Side-chain swaps in a minibinder for a TetR-type protein

The target is an HTH tetR-type domain-containing protein.

Target sequence: MPKIVDHDKRREEIALKATEVFLEYGYKNVGMRQLCEQLGMSKSAVYYYYKSKDELFRAATEAIVNFDAGALAHQPLVAEASFEQRVENFVLIYQQVAPRYFQEMQLVSDYIQVIGLENVADDPCMVLANQKYTVMLASYVSANHSRELYTLMLGLLNHQLMMGKELGKEYVSAQVKRYLGEPHR

Starting binder sequence: SMYEATKLSNAGLEKLIKELEAAIEAIDNADDTDANRAERVQLLFKLIFVRRGLRHRRRQSARRQGLPV

Here is the predicted structure of the unmutated complex.
Amino acid sequence: MPKIVDHDKRREEIALKATEVFLEYGYKNVGMRQLCEQLGMSKSAVYYYYKSKDELFRAATEAIVNFDAGALAHQPLVAEASFEQRVENFVLIYQQVAPRYFQEMQLVSDYIQVIGLENVADDPCMVLANQKYTVMLASYVSANHSRELYTLMLGLLNHQLMMGKELGKEYVSAQVKRYLGEPHR
Amino acid sequence: SMYEATKLSNAGLEKLIKELEAAIEAIDNADDTDANRAERVQLLFKLIFVRRGLRHRRRQSARRQGLPV
């Protein structure tokens, strides 16, 4: 029934729009009142879906990760993927994340300043993001090297920032092949 | 791809925004399936990103015009 208010769709849309607000204004200096204003929604309308900034930030974090997973929507899982498809799956994740990586790292840095560096390892948002990207790499690239591939992904994303330009598909592919081991045949 | 969207002209981005809006509307009028929900999320996030990119470009153009010295 597309004409009736679909609360699941509305909840998702609020979380997605909240990603823009957090990426623009950060976490530290944005309260629920400011979030409602930037979303163009009444306080009661937002609170119907999310009880706190922390609930909304967690949903925004998950929305970002779910968007990045969309790069793999039509890709084979590791059990059914060829070597070249597994390499391509890594590149697709990289290309999905890379355009927003600077803004996302600014937000992550701002968030860490609030929670304290000593609390990062157990923080629900940090754990959610780290686990979901690691699972994504395990499922589509390599079950045996998912931690190393996550380290490589973060390194490549940081490298393109330090160079001020994209690294190129061929360079990224070559780096991931080192972990997967090229076919001997 | 989102990388390729950043290379479009302002007119190209405006056209892409209209195409994304139309695609979201088409999904909203289609069957309510998990696949359609997932595609809607992808389109909406891309729309948000493209709109932000266009606003950013326009701010940069306004700044250059506002420095006449």

All structures and binding effects below are computed predictions, and experiments might show something different.

The starting binder serves as the working design, and the first swap made on it is K46M. Lys46, in the binder's third helix, only grazes target Phe67. With K46M applied, binding to the target is predicted to be maintained. Methionine makes the same marginal contact, which suggests that the lysine's charge contributes little here. Lys46 stays.

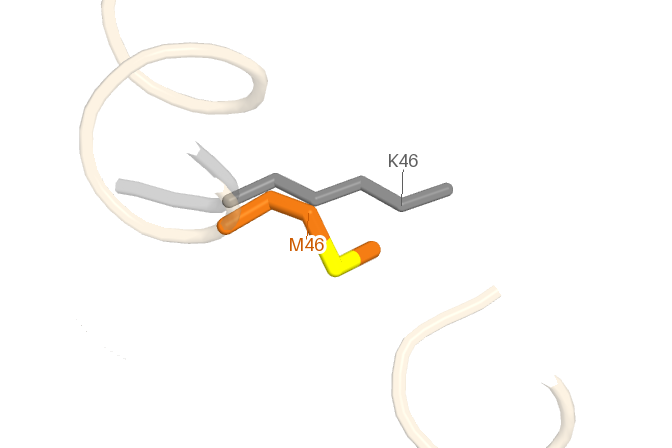
The K46M swap, with the old side chain gray and the new one orange; target residues, blue in close-ups, are too distant to be drawn here. Only one of the repeated predictions is pictured each time, with dashes for its possible hydrogen bonds; the discussion ignores those that don't recur across predictions.

The next design is I48Y+R52T, also in the third helix. Ile48 rests against target Glu20, while Arg52 forms a salt bridge with target Glu24 and touches Gln103. When it comes to this pair, modelled binding stays where it was. Tyr48 spreads over the target's Leu16, Lys17 and Glu20, and Thr52 touches Glu24 without a charge to pair with it. Elsewhere, binder Phe49 reaches target Gln103, binder Arg51 bridges to Glu20, and binder Asp32 no longer sits near the like charge of target Asp6. These changes may offset the lost salt bridge. Neither swap is kept.

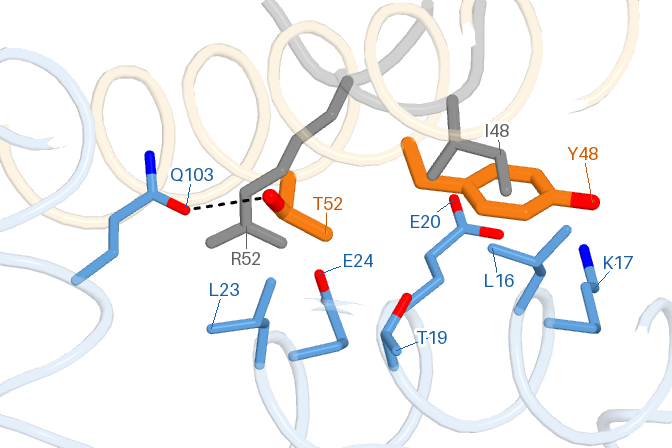
I48Y+R52T, with target residues including Leu16, Lys17, Glu20, Glu24 and Gln103.

Y3F removes the hydroxyl from Tyr3, a residue of the binder's first helix that lies against target Ala98, Pro99 and Glu166. By the model's reckoning, the Y3F variant is as good a binder as the working design. Phenylalanine keeps those neighbors, and binder Arg40 picks up a contact with target Lys9. The ring alone seems sufficient for this packing. The working design keeps its tyrosine.

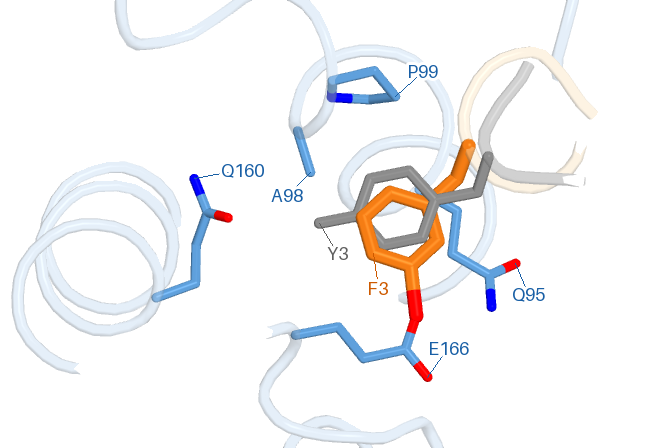
Y3F beside target Gln95, Ala98, Pro99, Gln160 and Glu166.

D28Y+R37Y replaces two charged binder residues with tyrosines. Asp28, in the second helix, has no lasting contact with the target, whereas Arg37, in the third, forms a salt bridge with target Asp6. The variant's engagement with the target is predicted to fade. The binder cannot be placed reliably, so its new contacts are unknown. Losing the charge pair is a plausible cause, although an effect of Tyr28 cannot be excluded. Both swaps are dropped.

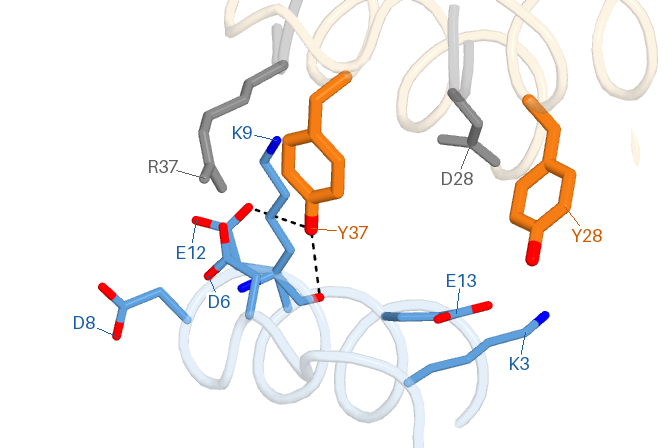
D28Y+R37Y, with target Lys3, Asp6, Asp8, Lys9, Glu12 and Glu13.

L44G+F49R alters two hydrophobic residues of the binder's third helix. Leu44 leans on target Leu16, and Phe49 lies against target Arg100. The variant is expected to associate less readily than the working design, and is set aside. No dependable bound arrangement emerges, but chemistry offers two possible reasons. Glycine removes the side chain that meets Leu16 and tends to destabilize a helix, while arginine would bring a positive charge close to that of Arg100.

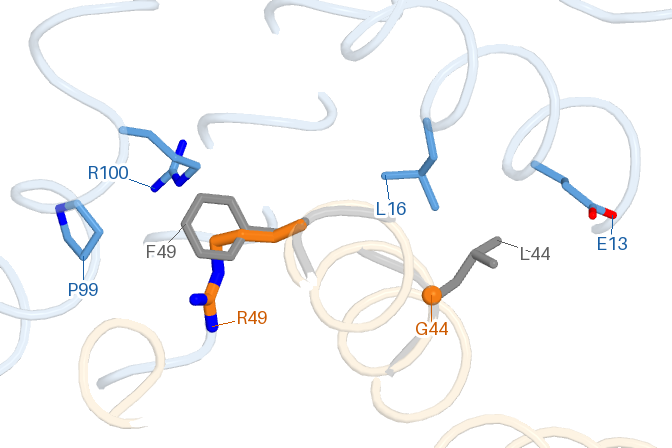
L44G+F49R laid onto the working design's pose, with target Glu13, Leu16, Pro99 and Arg100.

L44V+F49E changes the same binder residues, the partners of target Leu16 and Arg100. If these swaps go ahead, the model expects the working design to be the better binder, so it is retained. The position of the variant on the target is again uncertain. Glutamate could in principle pair with Arg100, but that opportunity is evidently not enough. The site may need a large nonpolar group at position 49, or the shorter, branched valine may serve poorly at 44.

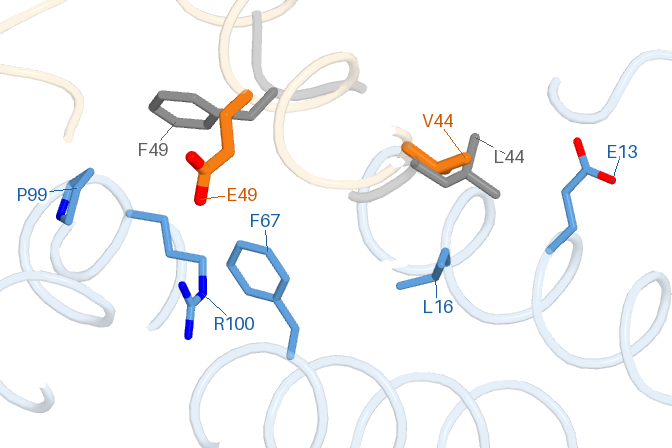
L44V+F49E, with target Glu13, Leu16, Phe67, Pro99 and Arg100.

F45M concerns the binder's Phe45, which projects from the third helix among target Leu16, Thr19, Ile64, Phe67 and Arg100. With F45M applied, predicted binding is greatly enhanced. Met45 settles against the target's Leu16, Ala63, Ile64 and Phe67. Nearby, binder Gln42 gains a hydrogen bond to the backbone of target Asn66, and binder Phe49 now meets Phe67. A flexible, unbranched side chain probably fits this hydrophobic patch better than a rigid ring and lets its neighbors close in. F45M becomes part of the working design.

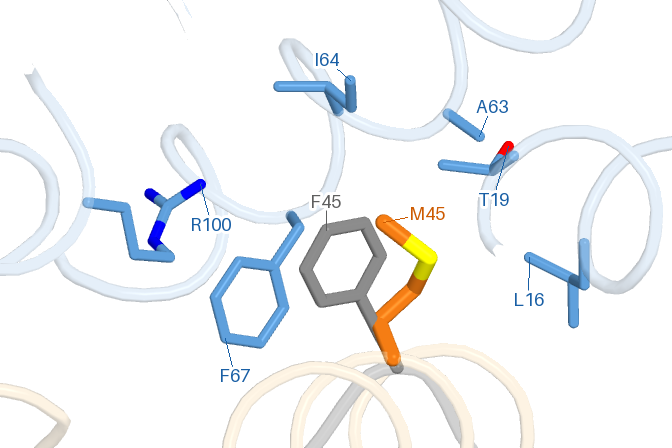
F45M among target Leu16, Thr19, Ala63, Ile64, Phe67 and Arg100.

M45I+R59K replaces that methionine in its hydrophobic patch, along with binder Arg59, which lies farther along the helix and bridges to target Glu24. When it comes to this design, computed binding gets much worse. Ile45 retains target Leu16, Ala63 and Phe67 but misses Ile64, and Lys59 hardly reaches Glu24. Binder Phe49 loses Phe67, and binder Arg40 loses both a salt bridge with target Glu13 and its proximity to the like-charged target Lys9. Isoleucine branches close to the backbone and may lack the necessary reach, though either swap could be responsible. Met45 and Arg59 stay.

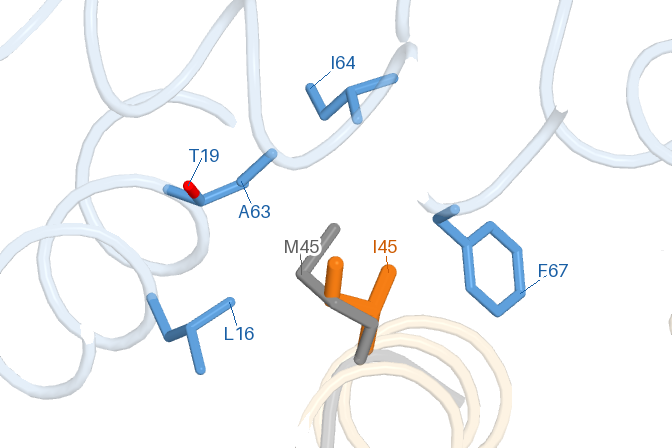
The M45I swap, with target Leu16, Thr19, Ala63, Ile64 and Phe67.

Q42N shortens a third-helix side chain by one methylene group. The binder's Gln42 hydrogen-bonds to the backbone of target Asn66 and rests on Phe67. By the model's reckoning, the Q42N variant is a weaker binder than the working design. Asn42 loses the hydrogen bond and only brushes Phe67. Because both residues carry the same amide group, length is the likely explanation. Gln42 is retained.

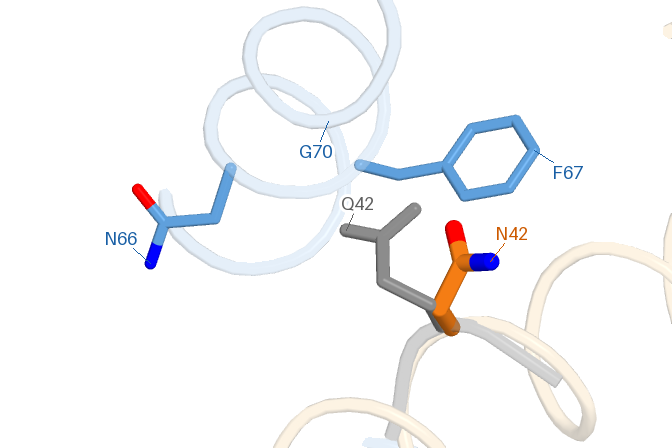
Q42N beside target Asn66, Phe67 and Gly70.

F49T exchanges the binder's Phe49, now in contact with target Leu23, Phe67 and Arg100, for a small polar residue. The variant's predicted engagement with the target fades sharply, and the model settles on no trustworthy complex. Threonine presumably cannot cover the surface that the ring spans. This single swap fits the earlier paired changes to arginine and glutamate in pointing to a need for hydrophobic bulk. Phe49 remains.

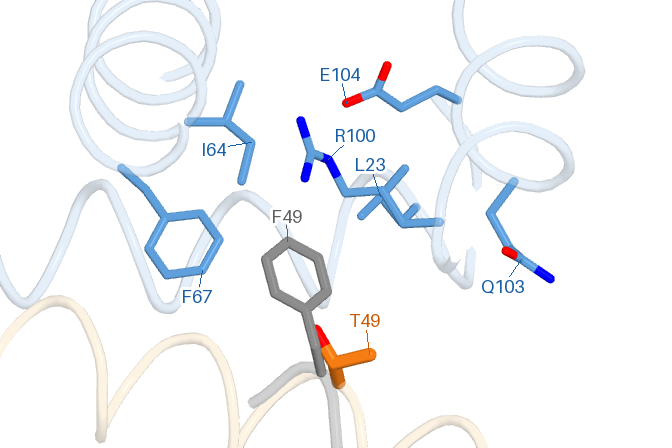
F49T, with target Leu23, Ile64, Phe67, Arg100, Gln103 and Glu104.

K46I+R52Y removes two positive charges from the binder's third helix. Lys46 now lies against target Phe67. Arg52 touches target Leu23, hydrogen-bonds to its backbone and bridges to Glu24. The variant is modelled as associating far less readily than the working design. Ile46 still contacts Phe67, but Tyr52 leaves Leu23 and Glu24 for target Gln103, and binder Gln42 loses its bond to target Asn66. The ring may fit poorly beside Leu23, although Ile46 could also disturb the interface. Neither swap is carried forward.

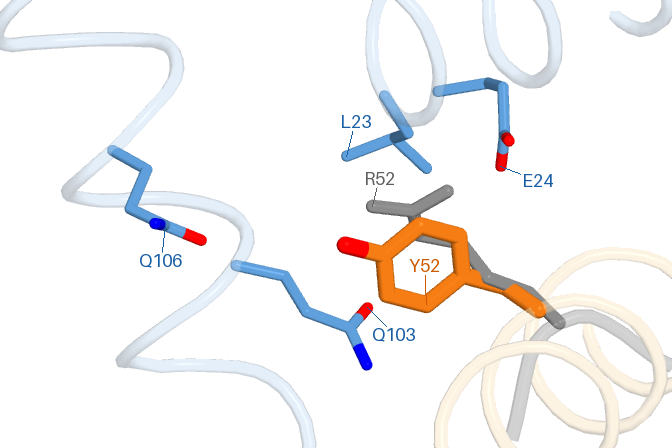
The R52Y swap, with target Leu23, Glu24, Gln103 and Gln106.

R55E reverses the charge of the binder's Arg55, a third-helix residue that pairs with target Glu24. If R55E goes ahead, the working design is expected to be matched as a binder. Glu55 makes no persistent contact with the target. The lost salt bridge appears dispensable, perhaps because the new side chain can turn toward solvent while other binder arginines serve Glu24. The swap is not adopted.

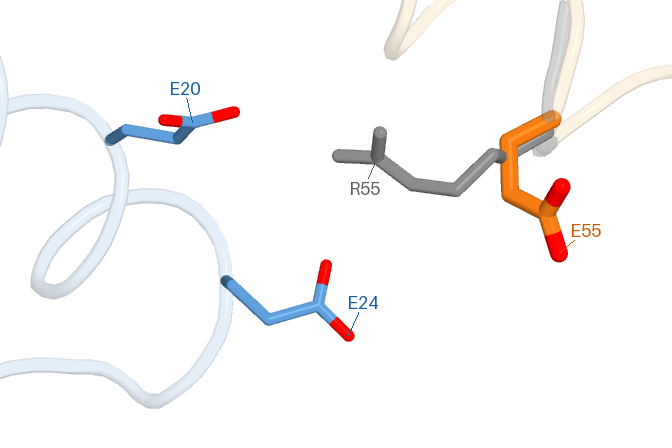
R55E near target Glu20 and Glu24.

R52V returns to binder Arg52, with its packing and backbone hydrogen bond at target Leu23 and its salt bridge to Glu24. With R52V applied, binding is predicted to be enhanced. Val52 keeps only the contact with Leu23, while binder Phe49 gains target Ile64 and binder Arg51 bridges to target Glu20. A compact nonpolar residue may seat the helix better against Leu23, a contact that neither threonine nor tyrosine makes in the earlier pairs. The Arg51 bridge also appears with I48Y+R52T, so it may not be enough by itself. R52V joins F45M in the working design.

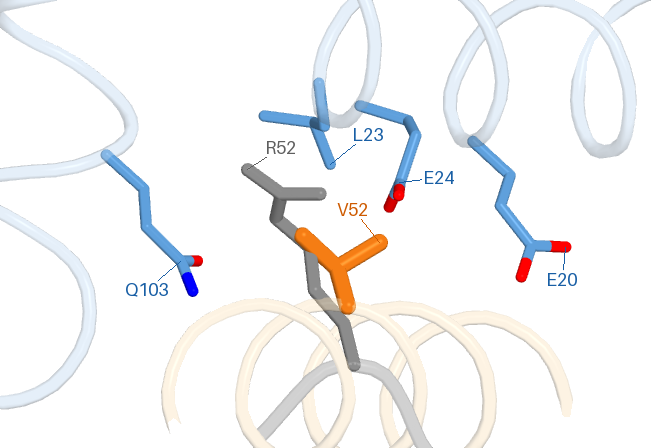
R52V, with target Glu20, Leu23, Glu24 and Gln103.

T6F+K7Y puts two aromatic residues into the binder's first helix, where Thr6 touches target Pro99 and Lys7 just reaches target Glu166. In the model, the variant's engagement with the target remains steady. Phe6 meets the same proline, and Tyr7 is as loosely associated with Glu166 as the lysine is. The larger side chains apparently find little extra surface to bury, and they are not kept.

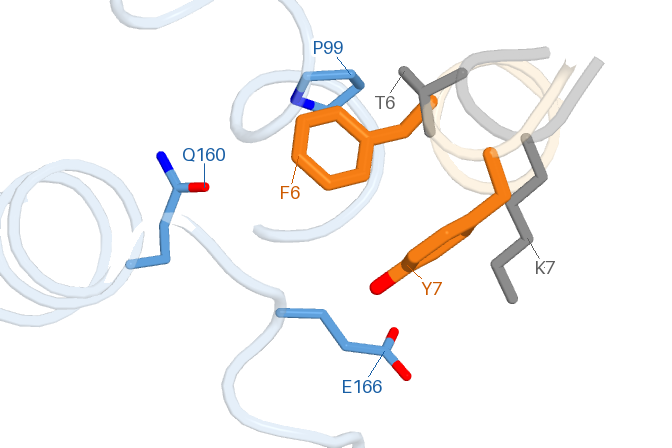
T6F+K7Y beside target Pro99, Gln160 and Glu166.

T6S+L44M combines a swap at binder Thr6, the first-helix neighbor of target Pro99, with one at Leu44, the third-helix partner of target Leu16. The variant is predicted to associate more readily than the working design. Ser6 and Met44 keep the same partners, and binder Met2 adds a contact with target Gln96. These contacts do little to explain the gain. Methionine may mold itself more closely to Leu16, but neither swap is tested alone, so neither can take the credit. Both enter the working design.

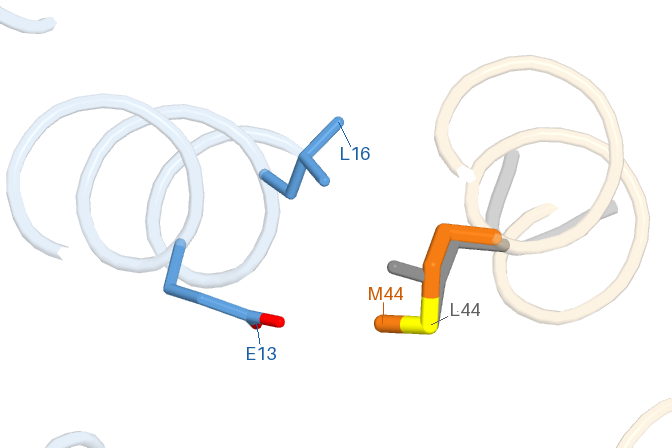
The L44M swap, with target Glu13 and Leu16.

K46M+H56F changes two residues in the binder's third helix. Lys46 rests on target Phe67, and His56 has no consistent partner. If this pair goes ahead, the model expects the working design to be matched. Met46 stays on Phe67 and Phe56 reaches target Phe102, while binder Tyr3 loses its packing against target Glu166. The new aromatic contact may be too peripheral to matter, or it may be offset by that loss. The working design is unchanged.

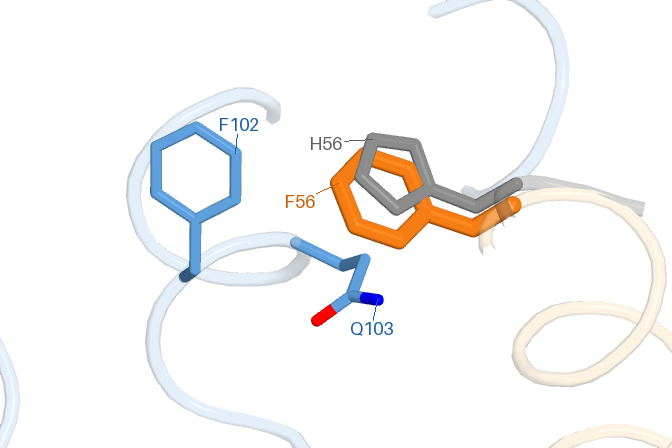
The H56F swap, with target Phe102 and Gln103.

Y3R introduces a positive charge at binder Tyr3, which in the working design touches target Gln95 and Glu166 and hydrogen-bonds to the latter. With Y3R applied, computed binding is maintained. Arg3 keeps both neighbors and forms a salt bridge with Glu166, while binder Met2 loses target Gln96. Trading one polar interaction for another probably yields little where water can compete for both. Tyr3 stays.

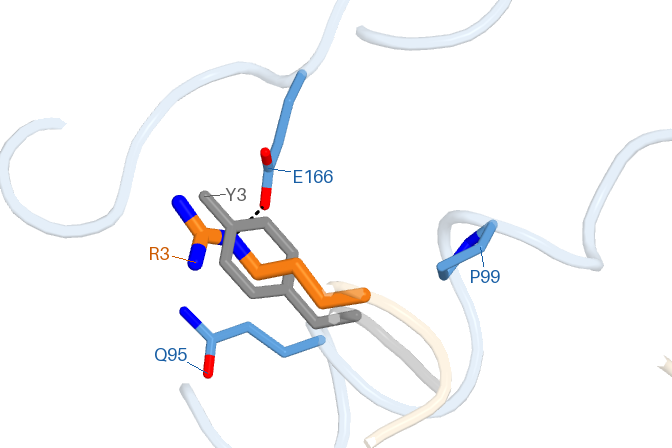
Y3R beside target Gln95, Pro99 and Glu166.

Y3I puts a branched aliphatic residue in place of the same tyrosine, the partner of target Gln95 and Glu166. When it comes to Y3I, predicted binding stays where it was. Ile3 cannot make the hydrogen bond, but it touches target Gln95, Pro99 and Glu166, and binder Met2 also reaches Pro99. Together with phenylalanine and arginine, it suggests that this position accepts many sizable side chains. The swap is not kept.

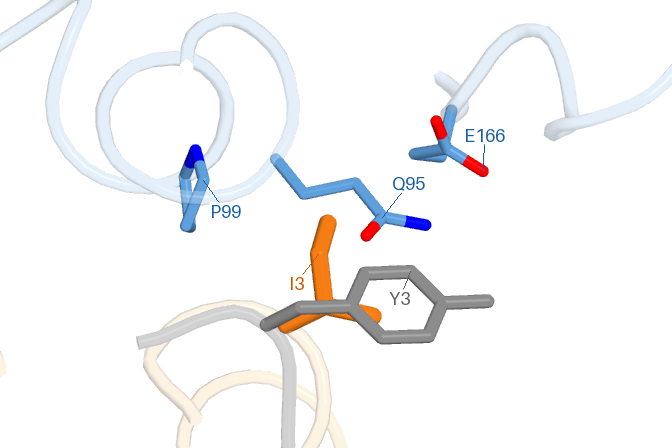
Y3I, with target Gln95, Pro99 and Glu166.

The best design of the series is T6S+L44M+F45M+R52V. It is predicted to bind far better than the starting binder, and its interface is modelled with confidence.

Final binder sequence: SMYEASKLSNAGLEKLIKELEAAIEAIDNADDTDANRAERVQLMMKLIFVRVGLRHRRRQSARRQGLPV

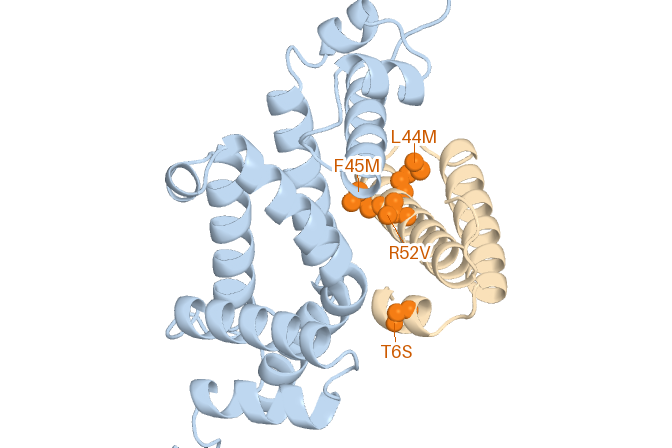
The whole final complex, with the target pale blue, the binder pale orange and the side chains that differ from the start as orange spheres.

For this target, the predictions favor a binder whose third helix lays well-fitted nonpolar side chains across target Leu16, Leu23, Ala63, Ile64 and Phe67. The clearest preferences in the binder are a flexible methionine at 45, a large hydrophobic ring at 49, a compact valine at 52 and a glutamine at 42, long enough to reach the target backbone around Asn66 and Phe67. Methionine at 44 is favored in combination with serine at 6. Around this core, binder arginines at 37, 40, 51, 55 and 59 complement the target's Asp6, Glu13, Glu20 and Glu24, although Arg55 appears expendable. Binder positions 3, 7 and 56 tolerate the swaps tried, as does 46 with methionine.

The predictions argue against phenylalanine at 45, a shorter amide at 42 and a small polar residue at 49. With less certainty, because the swaps come in pairs, they also discourage a charge at 49, glycine or valine at 44, isoleucine at 45, tyrosine at 52 and the loss of Arg37 or Arg59.